A binder for this site on a bacterial PIN-domain nucleic acid-binding protein faces a mixed, largely helical surface, where nonpolar side chains lie among acidic and basic ones. Covering the nonpolar groups can pay, but taking water from their charged neighbours has a cost.

Target sequence: MTEKSEKYLIDSNIIIYHLNGENSATEFLRSNVSQSYISRITFIEVLSFDFMKDEKEDVLNLLRRFEIIDTTDAIAMRAIENRKLKKIKLADNIIASTAQVDDLVLVTKNIKDFNGLNVRVLNIFA

Starting minibinder, 65 residues: QLSSLNLLYNSASFELRLAAEDDDDVAADALEALREIRRIYEEAGEGEEEVYREIRRIFEAVLNQ

This is the structural model for those sequences.
């Protein structure tokens, strides 16, 4: 089941679905935690929810199980090129660029937001 | 808006499941805690503050020793 060496970039909606009890998201994260990454953008988006202090610590501990990829110059330069191809929100662009630069499969429900970009996308709910 | 009970339950279940798979020293305790918090969560339904406190107590007893 996990013998493939695929590496994943987890979008914030997957994490939120898990926290809300969506089993498909929970099982994907559990099975692939050691092969999964998040963008610093996703870290910011998830932790920007209005959590109580104990809940924020629980969420932070979850996010720290993934390797966090900060936005490098290479990722920023990719994001600039992506804007030439598609009008895309900055947060989504940096997430897509992170996946492109680090050769990750972007896991998200919103696959249409990335049409036309050279990024591999996986919708685990399809 | 995320429910506090759902957030706690799913966070605790995730961490306890990983501990059961990765840490032989706590695996039995983690599996027992998983069963207990699932039972409490499913039997009580949603929104009860006492259910929240009991699940938090069980979760922290296993993973915050």
């Amino acid at each position: 089941m996990t013998e493939k060496s695929e590496k994943y970039l987890i979008d914030s909606n997957i994490i939120i679905y898990h926290l809300n009890g969506e089993n498909s998201a929970t099982e994907f994260l559990r099975s692939n935690v050691s092969q999964s990454y998040i963008s610093r953008i996703t870290f910011i988006e998830v932790l920007s929810f209005d959590f109580m202090k104990d809940e924020k610590e629980d969420v932070l501990n979850l996010l720290r199980r993934f390797e966090i990829i900060d936005t490098t110059d290479a990722i920023a330069m990719r994001a600039i090129e992506n804007r030439k191809l598609k009008k895309i929100k900055l947060a989504d662009n940096i997430i897509a660029s992170t996946a492109q630069v680090d050769d990750l499969v972007l896991v998200t429900k919103n696959i249409k937001d990335f049409n036309g970009l050279n990024v591999r996308v996986l919708n685990i709910f399809a | 808006q995320l429910s506090s009970l759902n957030l706690l339950y799913n966070s605790a279940s995730f961490e306890l499941r990983l501990a059961a798979e990765d840490d032989d020293d706590v695996a039995a305790d983690a599996l027992e805690a998983l069963r207990e918090i699932r039972r409490i969560y499913e039997e009580a339904g949603e929104g009860e503050e006492e259910v929240y406190r009991e699940i938090r107590r069980i979760f922290e007893a296993v993973l915050n020793q």

The binder meets the target mainly through its first helix, helped by the preceding loop and its third helix. However reasonable they look, all structures and binding effects here are computed, not measured. Each step mutates the parent, the best design so far, and is compared with it.

The first mutation, p.Leu18Arg in helix 1, gives a poorer predicted binder. Leu18 rests against target Arg65, whereas the variant cannot be placed reliably. Putting a positive charge beside that arginine probably causes repulsion.

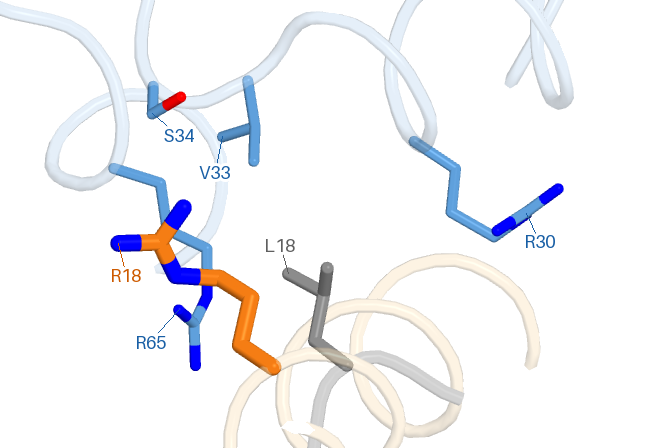
Close-up of p.Leu18Arg laid onto the parent's pose, with the old side chain gray, the new one orange, and target Arg30, Val33, Ser34 and Arg65 blue. In every panel, a dashed line is a polar contact in that particular model; a bond that most other predictions lack is treated as absent in the text.

One position earlier, p.Arg17Asp is predicted to bind more tightly and becomes the parent. Arg17 holds its positive charge close to target Arg30; aspartate keeps the contact and forms a salt bridge. Binder Glu21 loses its own bridge to Arg30, but new contacts join binder Asn6, Asn10 and Phe14 to target Asn20, His18 and Val33, respectively. Replacing repulsion with attraction is the likeliest source of the gain.

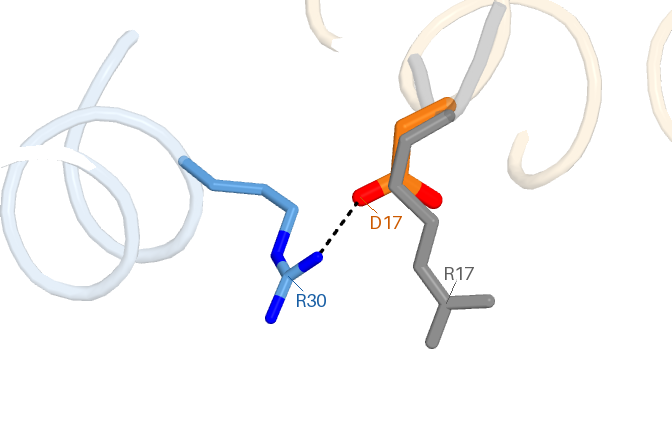
The p.Arg17Asp mutation beside target Arg30.

With p.Phe14Arg, the design ranks far lower. From helix 1, Phe14 lies against target His18, Leu29, Arg30, Val33 and Leu62, and the variant has no dependable binding mode. This largely nonpolar patch, bordered by an arginine, appears ill suited to a positive charge.

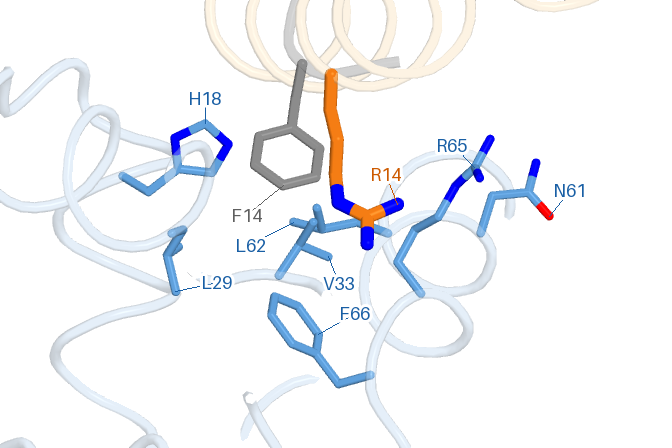
The p.Phe14Arg variant on the parent's pose, with target residues including His18, Leu29, Val33 and Leu62.

The pair p.Leu2Gln/p.Asn10Glu is expected to make a much weaker binder. In the parent, loop residue Leu2 touches target Leu19, Asn20 and Phe51, while Asn10 in helix 1 hydrogen-bonds to target His18 and the backbone of Leu19. The variant's placement is uncertain. Glutamine may spoil a nonpolar contact, and glutamate lacks asparagine's side-chain hydrogen-bond donor, but their effects cannot be separated.

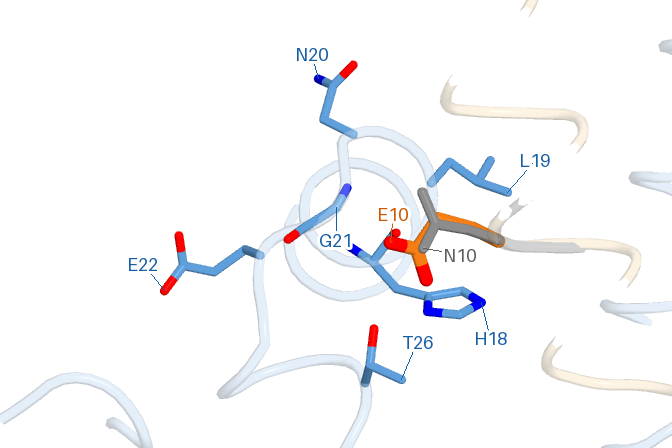
The p.Asn10Glu mutation overlaid on the parent's pose, near target His18, Leu19, Asn20 and Glu22.

Next, p.Leu8Phe/p.Arg56Lys is predicted to be severely damaging. Leu8 in helix 1 only grazes target Asp58, with which Arg56 in helix 3 forms a salt bridge. No convincing complex emerges for the variant. The ring may crowd the interface, or lysine may lack arginine's reach and hydrogen-bonding geometry.

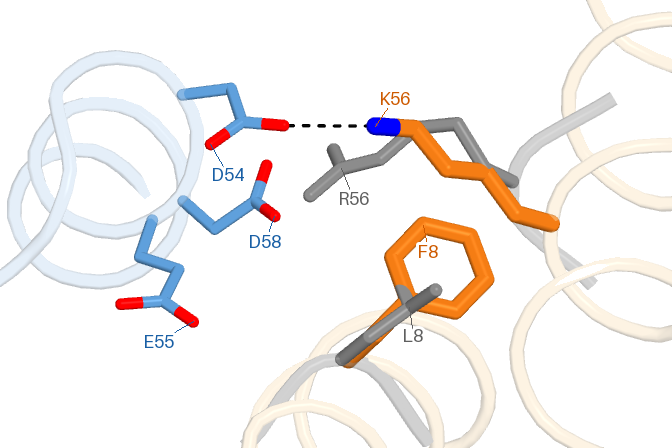
The p.Leu8Phe/p.Arg56Lys pair with target Asp54, Glu55 and Asp58.

On its own, p.Leu8Ile is predicted to be tolerated, ranking about level with the parent, which is retained. Isoleucine brushes target Asp58 just as leucine does, consistent with a peripheral position. Elsewhere, binder Arg56 gains a contact with target Asp54, while binder Leu7, Asn10 and Phe14 lose some of their interactions.

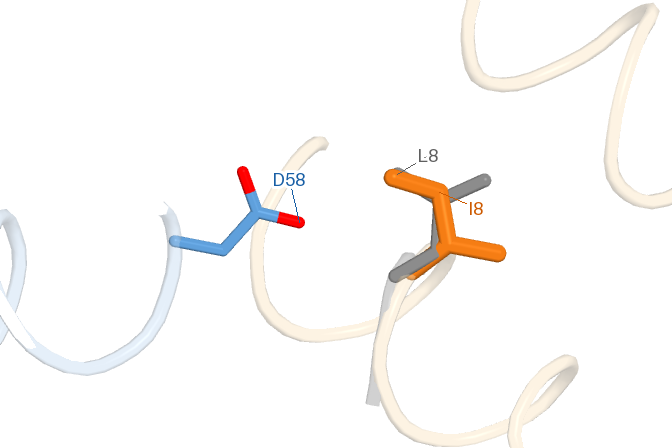
The p.Leu8Ile mutation next to target Asp58.

A far poorer predicted binder results from p.Phe14Gly. Glycine removes the ring that covers target Leu29, Val33, Leu62 and their neighbours, and the binder no longer has a well-defined position. Since no charge is introduced, lost packing is a plausible cause shared with the arginine variant, though glycine may also loosen the helix.

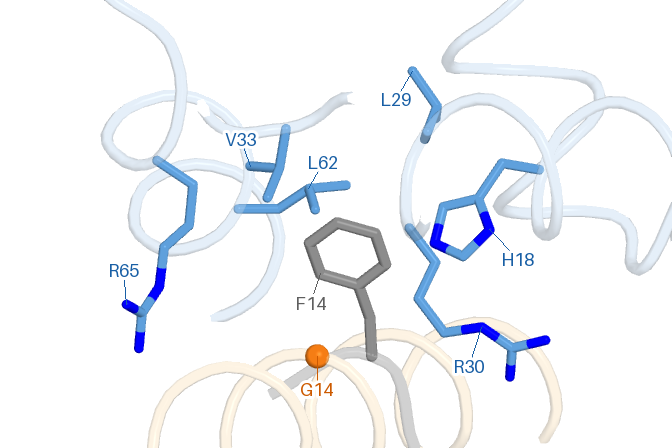
The p.Phe14Gly variant on the parent's pose, with target His18, Leu29, Arg30, Val33 and Leu62.

In helix 3, p.Arg56Ser is predicted to bind much more weakly. Short, neutral serine cannot reproduce the salt bridge to target Asp58, and the modelled complex becomes unreliable. This isolated mutation suggests that the arginine provides important support from outside the main binding helix.

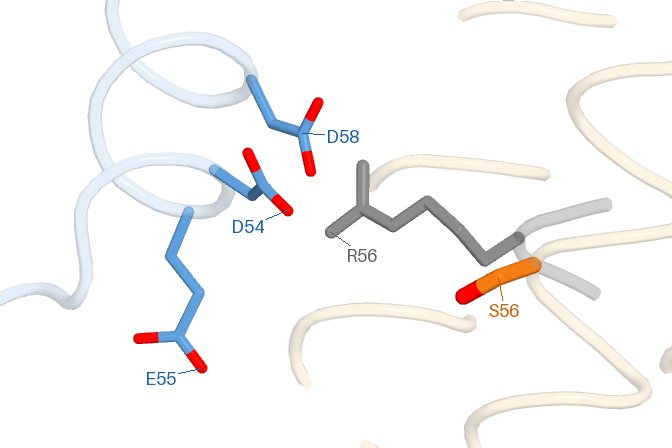
The p.Arg56Ser variant superposed on the parent's pose, with target Asp54, Glu55 and Asp58.

The step p.Asn10His/p.Glu15Asp, both in helix 1, ranks far lower. The parent's Asn10 hydrogen-bonds to target His18 and Leu19, and its Glu15 pairs with target Arg65; the variant yields no trustworthy arrangement. Histidine may fit the hydrogen bonds poorly, or aspartate may be too short for the salt bridge.

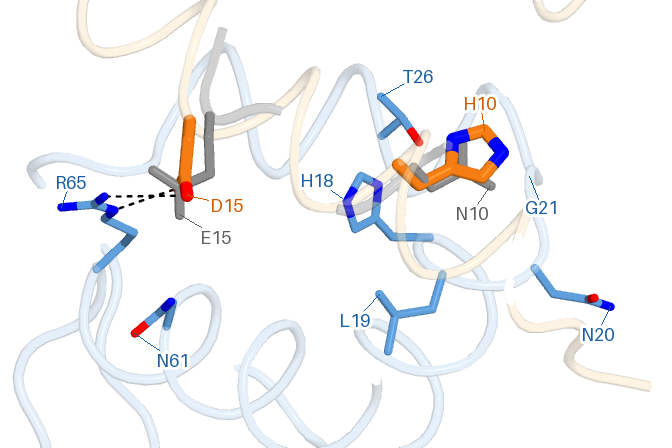
The p.Asn10His/p.Glu15Asp pair with target residues including His18, Leu19 and Arg65.

Combining p.Leu7Val/p.Asp22Glu in helix 1 is expected to give a much stronger binder, and both mutations are carried forward. Leu7 contacts target Phe51, Glu55 and Val59; valine keeps Phe51 and Glu55. Binder position 22 has no persistent contact before or after. Binder Leu2 now reaches target Ile16 and binder Ser11 meets target Asp58, while binder Ser4 trades its hydrogen bond to target Glu55 for packing and binder Asn6 leaves target Asn20. The smaller valine may let the helix settle better, although neither mutation is tested alone.

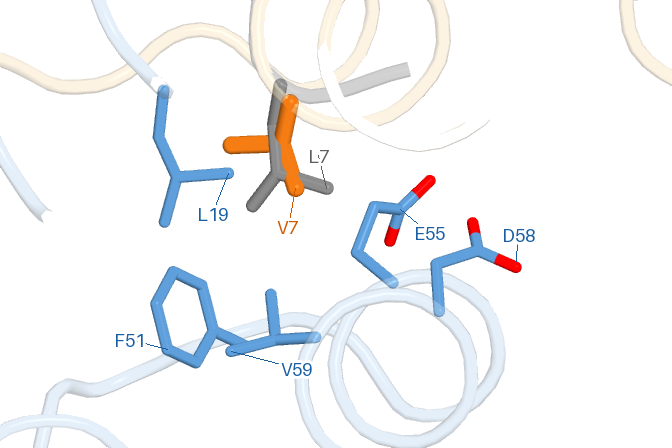
The p.Leu7Val mutation among target Leu19, Phe51, Glu55, Asp58 and Val59.

Enlarging that side chain with p.Val7Phe is predicted to be highly damaging. Valine's fit against target Phe51 and Glu55 gives way to an unresolved binding mode, presumably because the ring needs more room than is available.

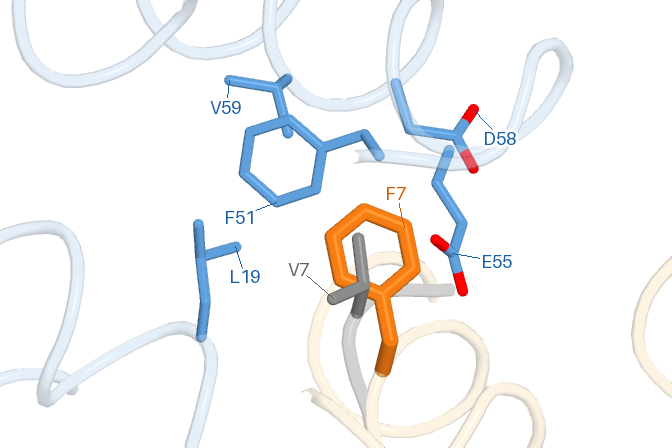
The p.Val7Phe mutation with target Leu19, Phe51, Glu55, Asp58 and Val59.

At the same position, p.Val7Ser makes a much poorer predicted binder. Again no reliable complex replaces the one in which valine meets target Phe51 and Glu55. Small size seems insufficient: the position apparently needs nonpolar surface as well.

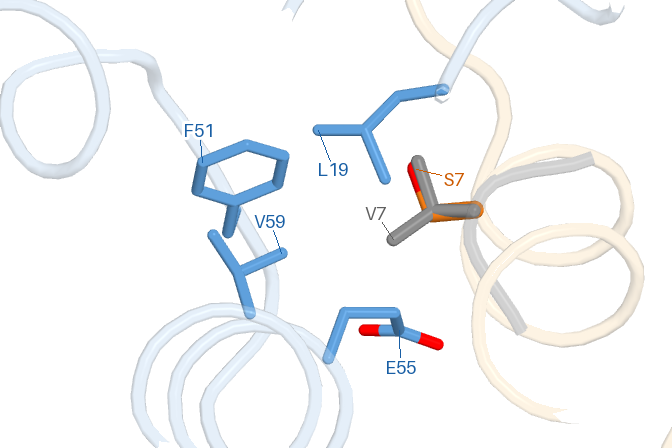
The p.Val7Ser mutation with target Leu19, Phe51, Glu55 and Val59.

Farther along helix 1, p.Ala19Ile is predicted to be advantageous and joins the parent. Alanine has no lasting target contact, and isoleucine only skims target Arg65, against which binder Glu15 stops packing. These small shifts do not explain the gain.

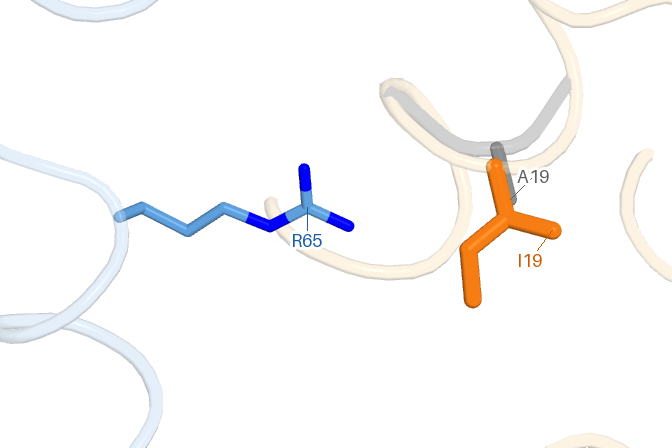
The p.Ala19Ile mutation beside target Arg65.

The design carrying p.Ser4Asn/p.Phe14Ala is predicted to bind far more weakly. Early in helix 1, Asn4 touches target Glu55 as serine does, but Ala14 retains only target Leu62 from the ring's broad footprint. Binder Leu2 and Asp17 also lose packing, while binder Glu15 and Leu18 gain some. Losing the ring is the likelier cause given the other position 14 variants, though Asn4 may contribute.

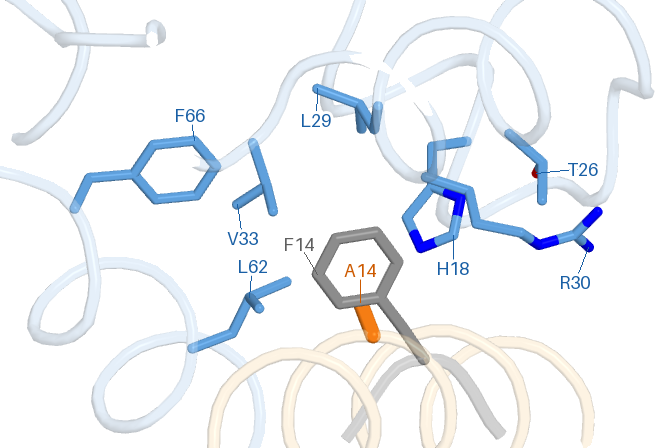
The p.Phe14Ala mutation with target residues including His18, Leu29, Arg30, Val33 and Leu62.

Introducing p.Phe59Ser into helix 3 ranks the design lower. Phe59 makes glancing contact with target Asp58, which serine does not maintain. The parent's Arg56 by now also bridges to target Glu55, and that link is lost, although binder Ser4 hydrogen-bonds to Glu55 and binder Glu22 pairs with target Arg65. The ring may act indirectly, by helping to position helix 3.

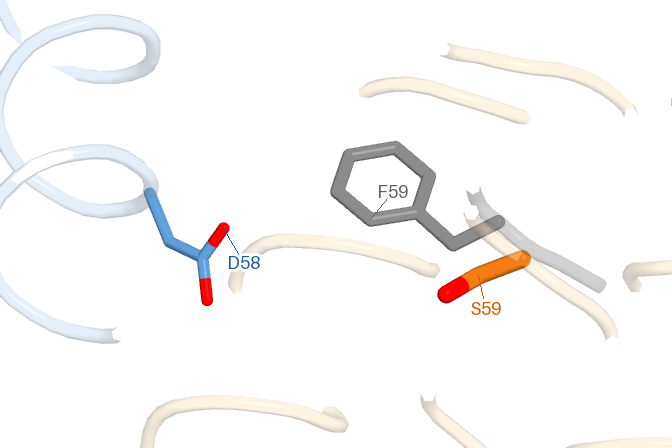
The p.Phe59Ser mutation near target Asp58.

With p.Asp17Glu, a weaker binder is expected. Both acids lie against target Arg30 and form a salt bridge with it. Binder Arg56 loses its bridge to target Glu55, while binder Ser4, Glu22 and Glu49 gain polar links to target Glu55, Arg65 and Lys53, respectively. The longer side chain may shift the binder, but the contacts give no clear explanation.

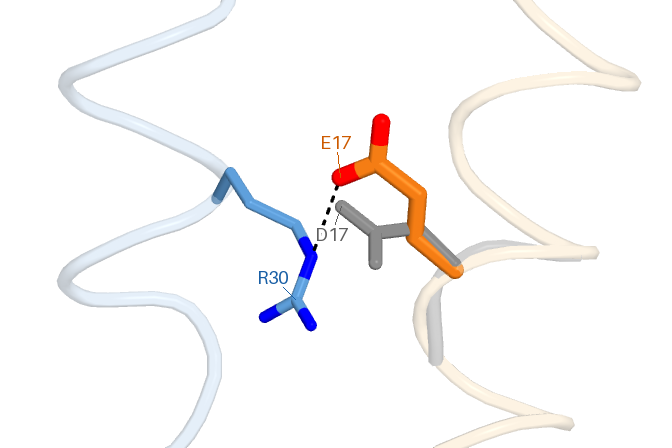
The p.Asp17Glu mutation beside target Arg30.

The best design overall carries p.Leu7Val/p.Arg17Asp/p.Ala19Ile/p.Asp22Glu. It ranks far higher than the start, and its interface is modelled with confidence.

Final sequence: QLSSLNVLYNSASFELDLIAEEDDDVAADALEALREIRRIYEEAGEGEEEVYREIRRIFEAVLNQ

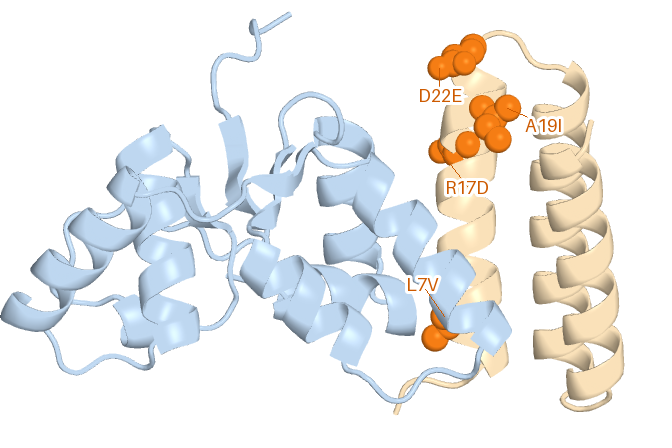
The whole final complex, with the target pale blue, the binder pale orange, and the side chains of p.Leu7Val/p.Arg17Asp/p.Ala19Ile/p.Asp22Glu as orange spheres.

For this target, the predictions favor a helix with well-fitted nonpolar side chains and complementary charges. Binder position 14 calls for a large hydrophobic group, here phenylalanine, over target His18, Leu29, Arg30, Val33 and Leu62. Position 7 suits a compact nonpolar residue against target Phe51 and Glu55, with valine ranking best in the company of binder Glu22. Binder Leu2 and Asn10 supply packing and hydrogen bonds around target Leu19, though neither is tested alone.

Among the charges, the models favor binder Asp17 and Glu21 facing target Arg30, binder Glu15 facing target Arg65, and binder Arg56 facing target Glu55 and Asp58, with binder Tyr52 also hydrogen-bonding to Glu55. They also favor keeping the binder's Leu18, Ile19 and Phe59, although the latter two hardly touch the target. They disfavor arginine at binder positions 14, 17 or 18, removal of the ring at 14, a bulky or polar residue at 7, serine at 56 or 59, and lengthening the acid at 17.